The target is a transcription factor zinc-finger domain-containing protein from Kocuria, possibly just one domain of it.

Target sequence: MNPDECPACDTGVLATWQVNATNETIRVCDECDGVWEATDELPGPPLTTIEQFLLLRSRPPLWSELHRLDEAPAS

Starting antibody Fv, numbered sequentially along each chain: VH: EVQLVESGGGLVQPGGSLRLSCAASGFNASYYAMHWVRQAPGKGLEWVGWIYAAFGYIDYADSVKGRFTISADTSKNTAYLQMNSLRAEDTAVYYCARLTSKSSYWGQGTLVTVSS VL: DIQMTQSPSSLSASVGDRVTITCRASQDIYKKLAWYQQKPGKAPKLLIYSASRLQSGVPSRFSGSGSGTDFTLTISSLQPEDFATYYCQQKYDLPFTFGQGTKVEIK

Computed backbone of the complex, before any changes:
């Protein structure tokens, strides 16, 4: 199994993100918004969605609350 | 069944005020991001602002910031758009919407006309 | 603000045609893009979310693609009910801006 394939929706790709406010590292599906801890074994169910994840940390549910790791900016 | 019903639109003179209501049913509106989107006659959609009432998030487009206020009354399951210092360019159909990453529910819209 | 530029502003097409509409973001929005259809006098209807995911109840002739800054909505075989205006919206960051719209008209 490709470790970057989303096990929940089968079509999305997991990427690694860091939460700006907390510095937590998580893996998030780019299509279904499922969240896994960086150390979670796959395949397995997501913890939650990115919306709920951010709300539980008292952060607005915006993708701009995260930054992608190991990604060079396009500009 | 999720339903949103806007009300409060009408004709108002420039510099006037108007309050729009968005009555929600079928869900608790405090636990969803509730958006206001407007559309001037013959023009495209413009995001106006949002409220996520249970978590205290409110924000506005620059074009309305300082003039419009979004609020909610959780006991009535209703969101409000208070529009002050209205201008001709605020003439539009105003929609309220529950927008998530995977879904959208829209009201029927209410027309606001700002004209002398 | 993230600006969304749609192309074309309008097009004329016949039933059965393949129609392609593009949307460009002023910065990387990853796959955080929605496509809406709007008919006169009606609220917008969500067609595509997360750039490529078809909303429940939307016909399979609609498809979306793209990631980053360049996105495409495709109607593989245009039907009479598809004559409408189409909008993209980025859902990455506030304000959640729309493209200016693409009107699809009967030829």
């Amino acid at each position: 199994m490709n470790p970057d394939e989303c096990p929940a929706c089968d079509t999305g790709v997991l990427a690694t993100w860091q939460v700006n406010a907390t510095n937590e590292t998580i893996r998030v599906c780019d299509e279904c918004d499922g969240v896994w801890e960086a150390t979670d074994e796959l395949p397995g169910p997501p913890l939650t969605t990115i919306e709920q994840f951010l709300l539980l940390r008292s952060r607005p549910p915006l993708w701009s609350e995260l930054h992608r790791l190991d990604e060079a900016p396009a500009s | 069944e999720v339903q949103l019903v806007e009300s409060g639109g009408g004709l108002v003179q420039p510099g006037g005020s108007l309050r729009l209501s968005c009555a929600a049913s079928g869900f608790n509106a405090s636990y969803y991001a509730m958006h206001w989107v407007r559309q001037a006659p013959g023009k495209g959609l413009e995001w106006v602002g949002w409220i996520y009432a249970a978590f205290g998030y409110i924000d506005y487009a620059d074009s309305v910031k300082g003039r419009f206020t979004i609020s909610a009354d959780t006991s009535k399951n209703t969101a409000y758009l208070q529009m002050n210092s209205l201008r001709a360019e605020d003439t539009a159909v105003y929609y309220c919407a529950r927008l998530t990453s995977k879904s959208s529910y829209w009201g029927q819209g209410t027309l606001v006309t700002v004209s002398s | 603000d993230i600006q969304m530029t749609q192309s074309p502003s309008s097009l004329s097409a016949s039933v059965g045609d393949r129609v392609t509409i593009t949307c460009r973001a002023s910065q990387d929005i990853y796959k955080k893009l929605a496509w809406y259809q709007q008919k006169p006098g009606k609220a917008p209807k969500l067609l595509i979310y997360s750039a490529s995911r078809l909303q429940s109840g939307v016909p399979s002739r609609f498809s979306g693609s793209g990631s980053g800054t360049d996105f495409t909505l495709t109607i593989s075989s245009l039907q009479p009910e598809d004559f409408a205006t189409y909008y993209c919206q980025q859902k990455y960051d506030l304000p959640f801006t729309f493209g200016q719209g693409t009107k699809v008209e009967i030829k």

All structures and binding effects described here are computed, not measured.

The first design is VH p.Tyr57Arg + VH p.Lys102Arg + VL p.Tyr30Gly. In CDR-H2, Tyr57 lies along target Arg59, Pro60 and Pro61 and hydrogen-bonds to the backbone of target Ser58 and Arg59. Lys102 in CDR-H3 hydrogen-bonds to the target's Cys32 backbone, and Tyr30 in CDR-L1 rests against target Trp17. Relative to the starting Fv, these substitutions make the predicted interaction much weaker. No reliable binding arrangement emerges, so the loss cannot be traced to any one of them.

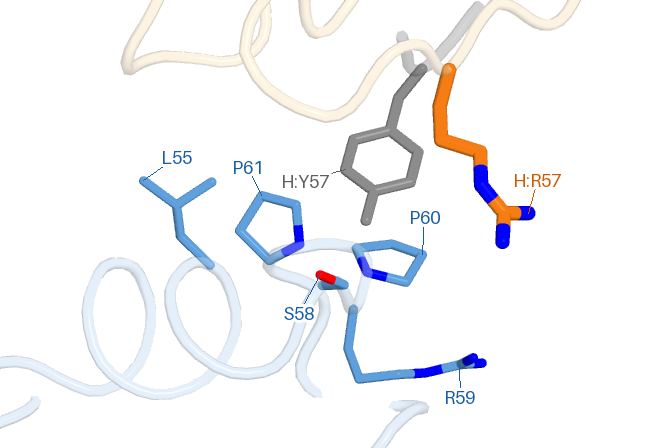
VH p.Tyr57Arg beside target Leu55 and Ser58 to Pro61, with the old side chain gray, the new one orange and target residues blue. In every panel, a dashed line is a polar contact in that particular model; the text goes by what most predictions agree on, which may be fewer bonds.

VH p.Tyr57Phe + VL p.Tyr30Ser replaces the same two tyrosines, which face the target's Ser58 to Pro61 loop and Trp17 respectively. Under these substitutions, the modelled interface becomes stronger, and this is now the working design. Phe57 gives up the hydrogen bonds but still covers target Arg59, Pro60 and Pro61, while Ser30 only grazes target Asp30 and Arg68. Prolines pair well with aromatic faces, so the ring may matter more than the hydroxyl.

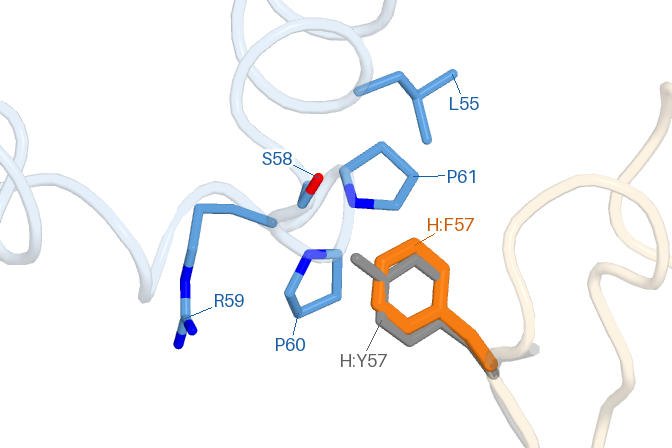
VH p.Tyr57Phe beside target Leu55 and Ser58 to Pro61.

VL p.Ser30Tyr restores the original residue where serine brushes target Asp30 and Arg68. For this variant, predicted affinity stays about level, and the working design keeps serine. The tyrosine regains target Trp17 to no evident benefit, which suggests that the preceding gain comes from VH Phe57.

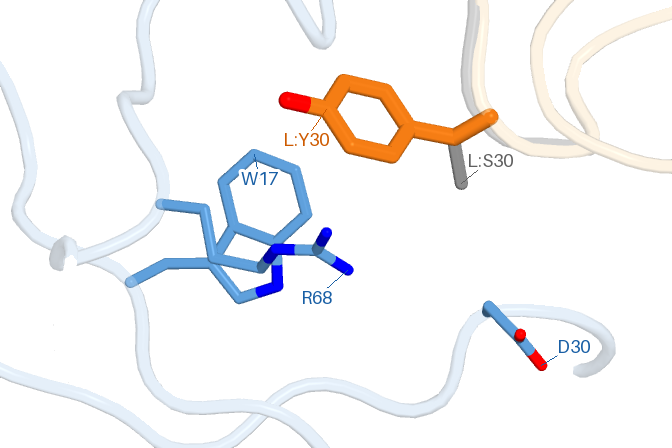
VL p.Ser30Tyr with target Trp17, Asp30 and Arg68.

VL p.Ser52Arg + VL p.Arg53Tyr alters CDR-L2, where Ser52 lightly touches target Glu31, and Arg53 forms a salt bridge with that glutamate and a hydrogen bond with target Thr11. Applied to this binder, the pair is predicted to be detrimental and is not kept. Arg52 takes over both arginine contacts and Tyr53 hydrogen-bonds to target Glu31, but VL Ser50 loses its bond to the Glu31 backbone. Despite added contacts elsewhere, including a salt bridge from VL Lys31 to target Asp30, the relocated charge may fit less well.

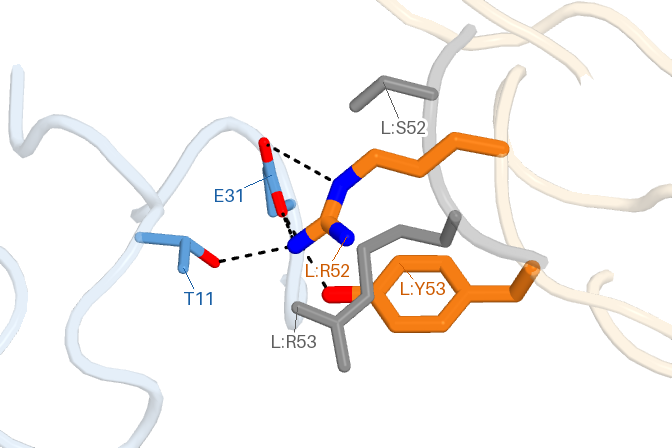
VL p.Ser52Arg + VL p.Arg53Tyr with target Thr11 and Glu31.

VL p.Lys91Val changes a CDR-L3 residue that has no lasting contact with the target. With it, the binder's predicted hold is essentially unchanged, and Lys91 stays. Valine makes no steady contact either, which probably explains why removing the charge matters so little.

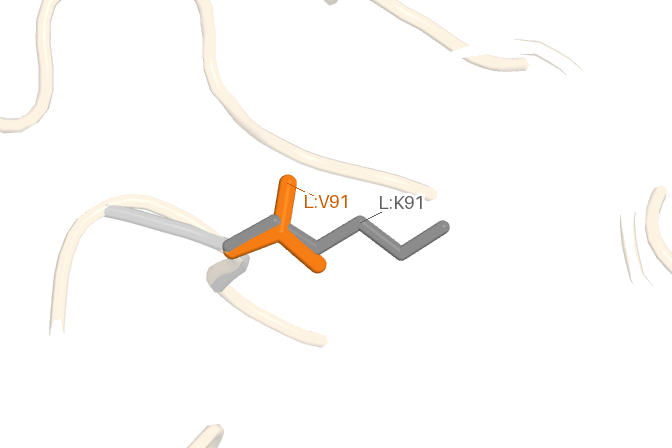
VL p.Lys91Val, with no target residue close enough to be drawn.

VL p.Tyr92Gly removes a CDR-L3 ring that lies against target Trp63 and Ser64, at a position that also hydrogen-bonds to both, backbone to backbone. The substitution is computed to be highly unfavorable for binding and is dropped. Gly92 scarcely reaches either residue, and the hydrogen bonds disappear. Glycine still has the atoms to make them, so the side chain probably helps hold the backbone in place as well as providing contact surface.

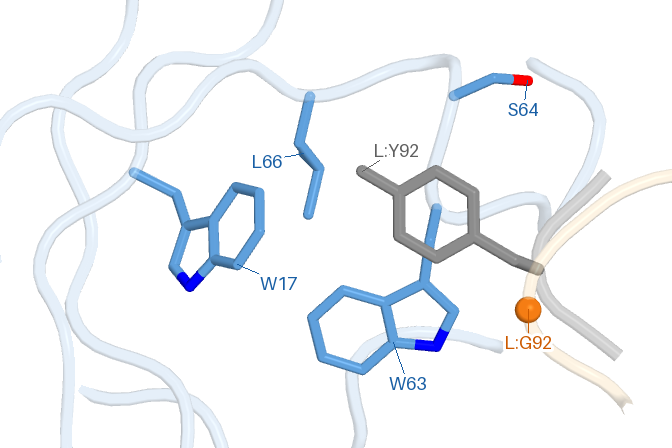
VL p.Tyr92Gly with target Trp17, Trp63, Ser64 and Leu66.

The next design is VH p.Phe57Leu + VH p.Ser101Gly + VH p.Lys102Glu. Phe57 covers target Arg59 to Pro61, while Ser101 and Lys102 lightly touch target Asp33 and Cys32 respectively. Relative to the working design, the set makes the predicted interaction much weaker and is discarded. Leu57 only skims target Leu55, Pro60 and Pro61, and neither CDR-H3 position keeps a steady contact. Losing the flat ring and placing a negative charge near the target's acidic Asp30 to Asp33 stretch are both plausible causes, but they are not separated here.

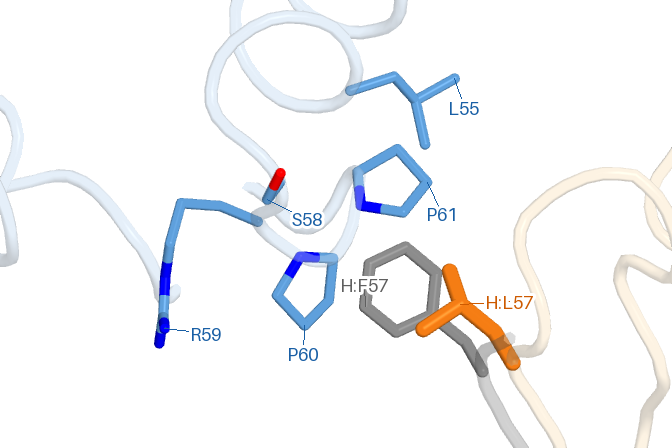
VH p.Phe57Leu beside target Leu55 and Ser58 to Pro61.

VH p.Phe55Tyr adds a hydroxyl to the CDR-H2 ring that leans on Leu55 in a target helix. Under this substitution, the modelled interface becomes neither stronger nor weaker, so Phe55 remains for now. Tyrosine meets the same leucine, suggesting that either ring supplies the nonpolar surface it needs.

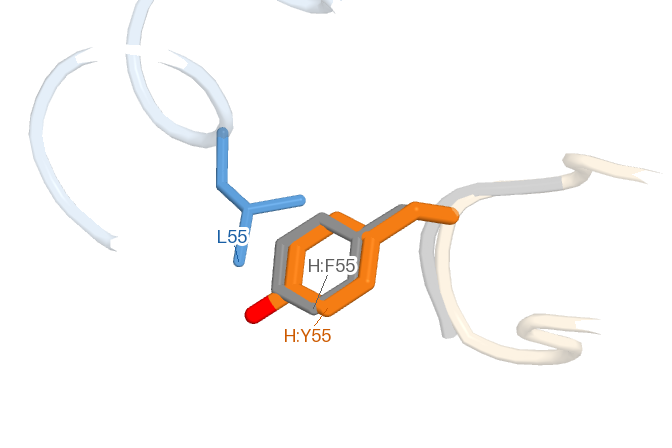
VH p.Phe55Tyr with target Leu55.

VL p.Leu94Phe enlarges a CDR-L3 side chain that sits against target Leu62. For this variant, predicted affinity falls sharply, and leucine is retained. Phe94 still touches target Leu62, but VH Tyr52 and VH Phe57 both lose contact with target Pro61. The bulkier residue probably nudges the target loop away from VH, disrupting the fit beyond its own position.

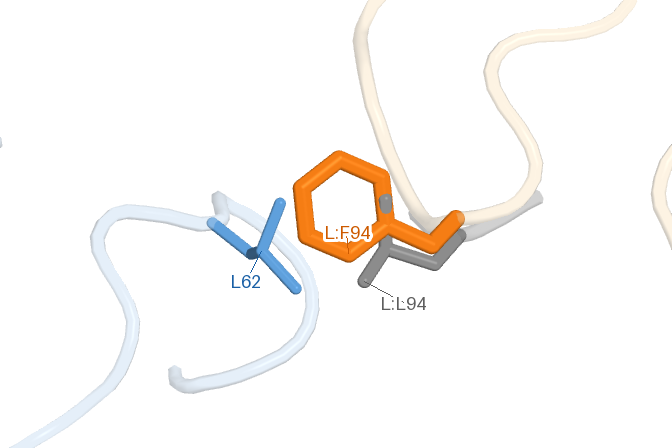
VL p.Leu94Phe with target Leu62.

VL p.Tyr92Phe takes the hydroxyl off the ring beside target Trp63 and Ser64. Applied to this binder, it is predicted to be beneficial and joins the working design. Phe92 preserves both the side-chain contacts and the backbone hydrogen bonds, so the contacts do not explain the gain. One possibility is that the hydroxyl is costly to shield from water in this spot.

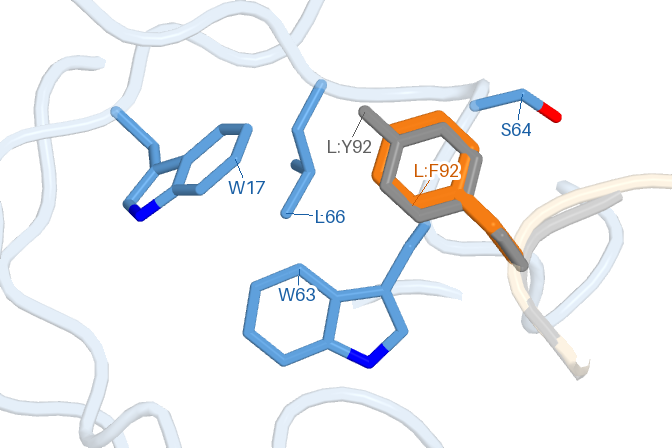
VL p.Tyr92Phe with target Trp17, Trp63, Ser64 and Leu66.

VL p.Lys31Ala + VL p.Phe92Tyr combines two loops. Lys31 in CDR-L1 lies against target Asp30 and Glu31, forming a salt bridge with the latter, and Phe92 engages target Trp63 and Ser64. With this pair, the predicted hold loosens greatly, and neither substitution is kept. Tyr92 makes the same contacts as phenylalanine, but Ala31 reaches only target Asp30, and VL Arg53 loses its hydrogen bond to target Thr11. Undoing the previous gain likely accounts for part of the drop, and the missing salt bridge for more.

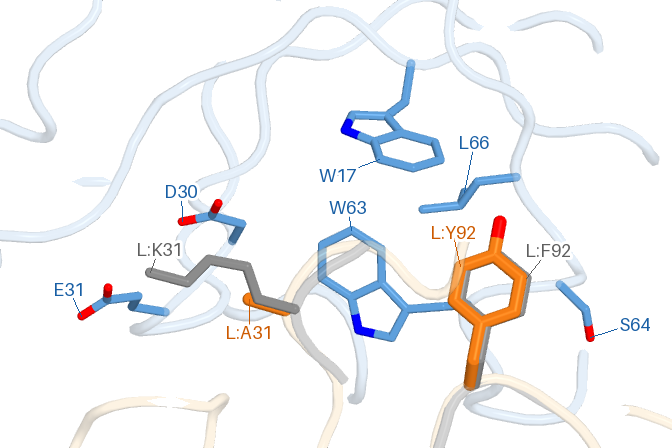
VL p.Lys31Ala + VL p.Phe92Tyr with target Trp17, Asp30, Glu31, Trp63, Ser64 and Leu66.

In VH p.Phe55Tyr + VH p.Phe57Leu + VH p.Ser101Thr, the original residues contact target Leu55, cover target Arg59 to Pro61 and hydrogen-bond to target Asp33, respectively. The combination is computed to be unfavorable for binding and is set aside. Tyr55 and Thr101 keep their partners, whereas Leu57 again makes only glancing contact. VH Trp50 also shifts from target Pro60 to Leu62, and VL Asp28 loses a salt bridge with target Arg68. Leu57 is the likeliest cause, since a branched side chain covers prolines less fully than a ring.

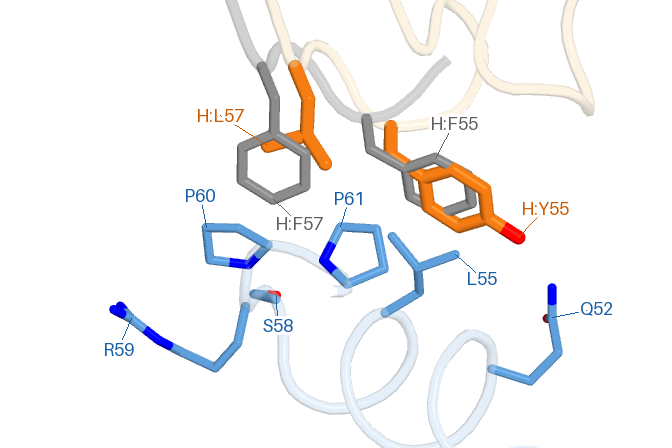
VH p.Phe55Tyr + VH p.Phe57Leu with target Gln52, Leu55 and Ser58 to Pro61.

VH p.Ala33Gly + VH p.Phe55Tyr + VL p.Lys91Val changes the ring next to target Leu55 and two residues with no steady target contact, Ala33 in CDR-H1 and Lys91. Relative to the working design, the predicted interaction is neither stronger nor weaker, and the set is not adopted. Tyr55 stays against the leucine, while Gly33 and Val91 remain out of steady contact. VH Trp50 loses touch with target Pro60, apparently at little cost.

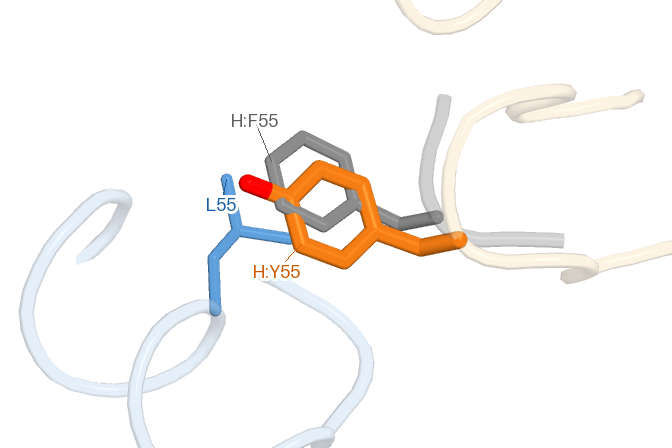
VH p.Phe55Tyr with target Leu55.

VH p.Ala33Gly + VH p.Phe55Tyr + VH p.Thr100Asn pairs the same two VH substitutions with one in CDR-H3. Of the old residues, only Phe55 steadily touches the target, at Leu55. Under this combination, the modelled interface becomes stronger, and all three enter the working design. Tyr55 keeps its contact and Gly33 adds none, while Asn100 just reaches target Glu31's fellow acidic residue Glu51 and VH Trp50 gains contact with target Leu62. Comparison with the preceding design points toward Asn100, although it is never tested alone and its faint contact explains little.

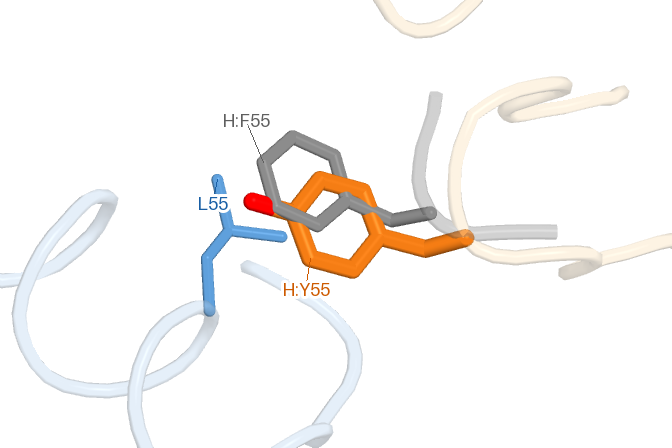
VH p.Phe55Tyr with target Leu55.

VH p.Ser101Thr adds a methyl group to the residue that hydrogen-bonds to target Asp33. For this variant, predicted affinity stays about level, and serine remains. Threonine makes the same bond, so either small hydroxyl side chain appears to serve. This also supports Leu57 as the cause of the earlier loss in the design containing Thr101.

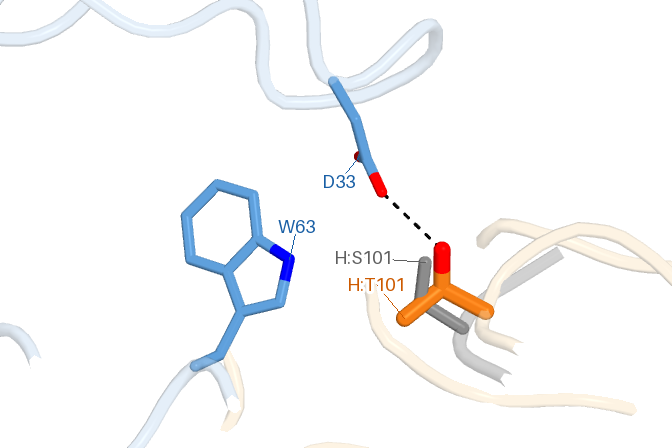
VH p.Ser101Thr with target Asp33 and Trp63.

The best design overall is VH p.Ala33Gly + VH p.Phe55Tyr + VH p.Tyr57Phe + VH p.Thr100Asn + VL p.Tyr30Ser + VL p.Tyr92Phe. It has a confidently modelled interface and is predicted to bind far better than the starting Fv.

Its sequence: VH: EVQLVESGGGLVQPGGSLRLSCAASGFNASYYGMHWVRQAPGKGLEWVGWIYAAYGFIDYADSVKGRFTISADTSKNTAYLQMNSLRAEDTAVYYCARLNSKSSYWGQGTLVTVSS VL: DIQMTQSPSSLSASVGDRVTITCRASQDISKKLAWYQQKPGKAPKLLIYSASRLQSGVPSRFSGSGSGTDFTLTISSLQPEDFATYYCQQKFDLPFTFGQGTKVEIK

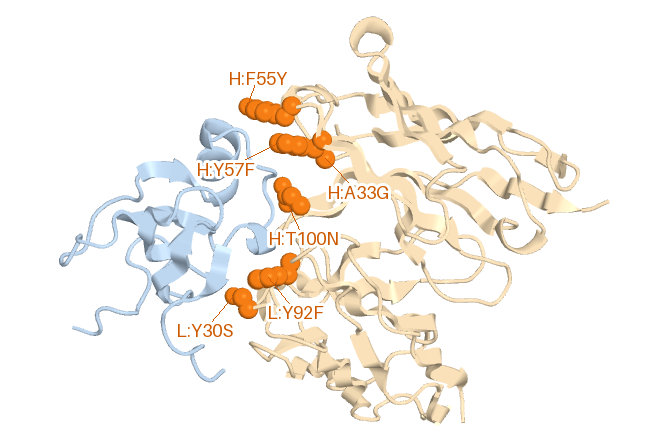
The final complex, with the target pale blue, the binder pale orange and side chains that differ from the start shown as orange spheres.

The predictions favor a binder that lines the target's Arg59 to Ser64 stretch with closely fitted nonpolar side chains. Phenylalanine is the preferred residue among those tried at VH 57, over the prolines, and at VL 92, where ring contacts accompany backbone hydrogen bonds to target Trp63 and Ser64. Target Leu62 suits leucine at VL 94, alongside VL Phe96 and VH Trp50, while target Leu55 accepts phenylalanine or tyrosine at VH 55. VH Tyr52 and VL Asp93, both untested, add hydrogen bonds to target Glu51 and Ser64 respectively.

At the target's acidic Asp30 to Asp33 stretch, the predictions favor keeping the positive charges of VL Lys31, VL Lys32, VL Arg53 and VH Lys102, with serine or threonine at VH 101. VL 30 and VL 91 tolerate the alternatives tested singly, and asparagine may help at VH 100. The predictions argue against glycine at VL 92, a bulky ring at VL 94 and shifting the CDR-L2 arginine. Less certainly, because they appear only in combinations, they also disfavor nonaromatic residues at VH 57 and removing or reversing positive charges near the acidic stretch.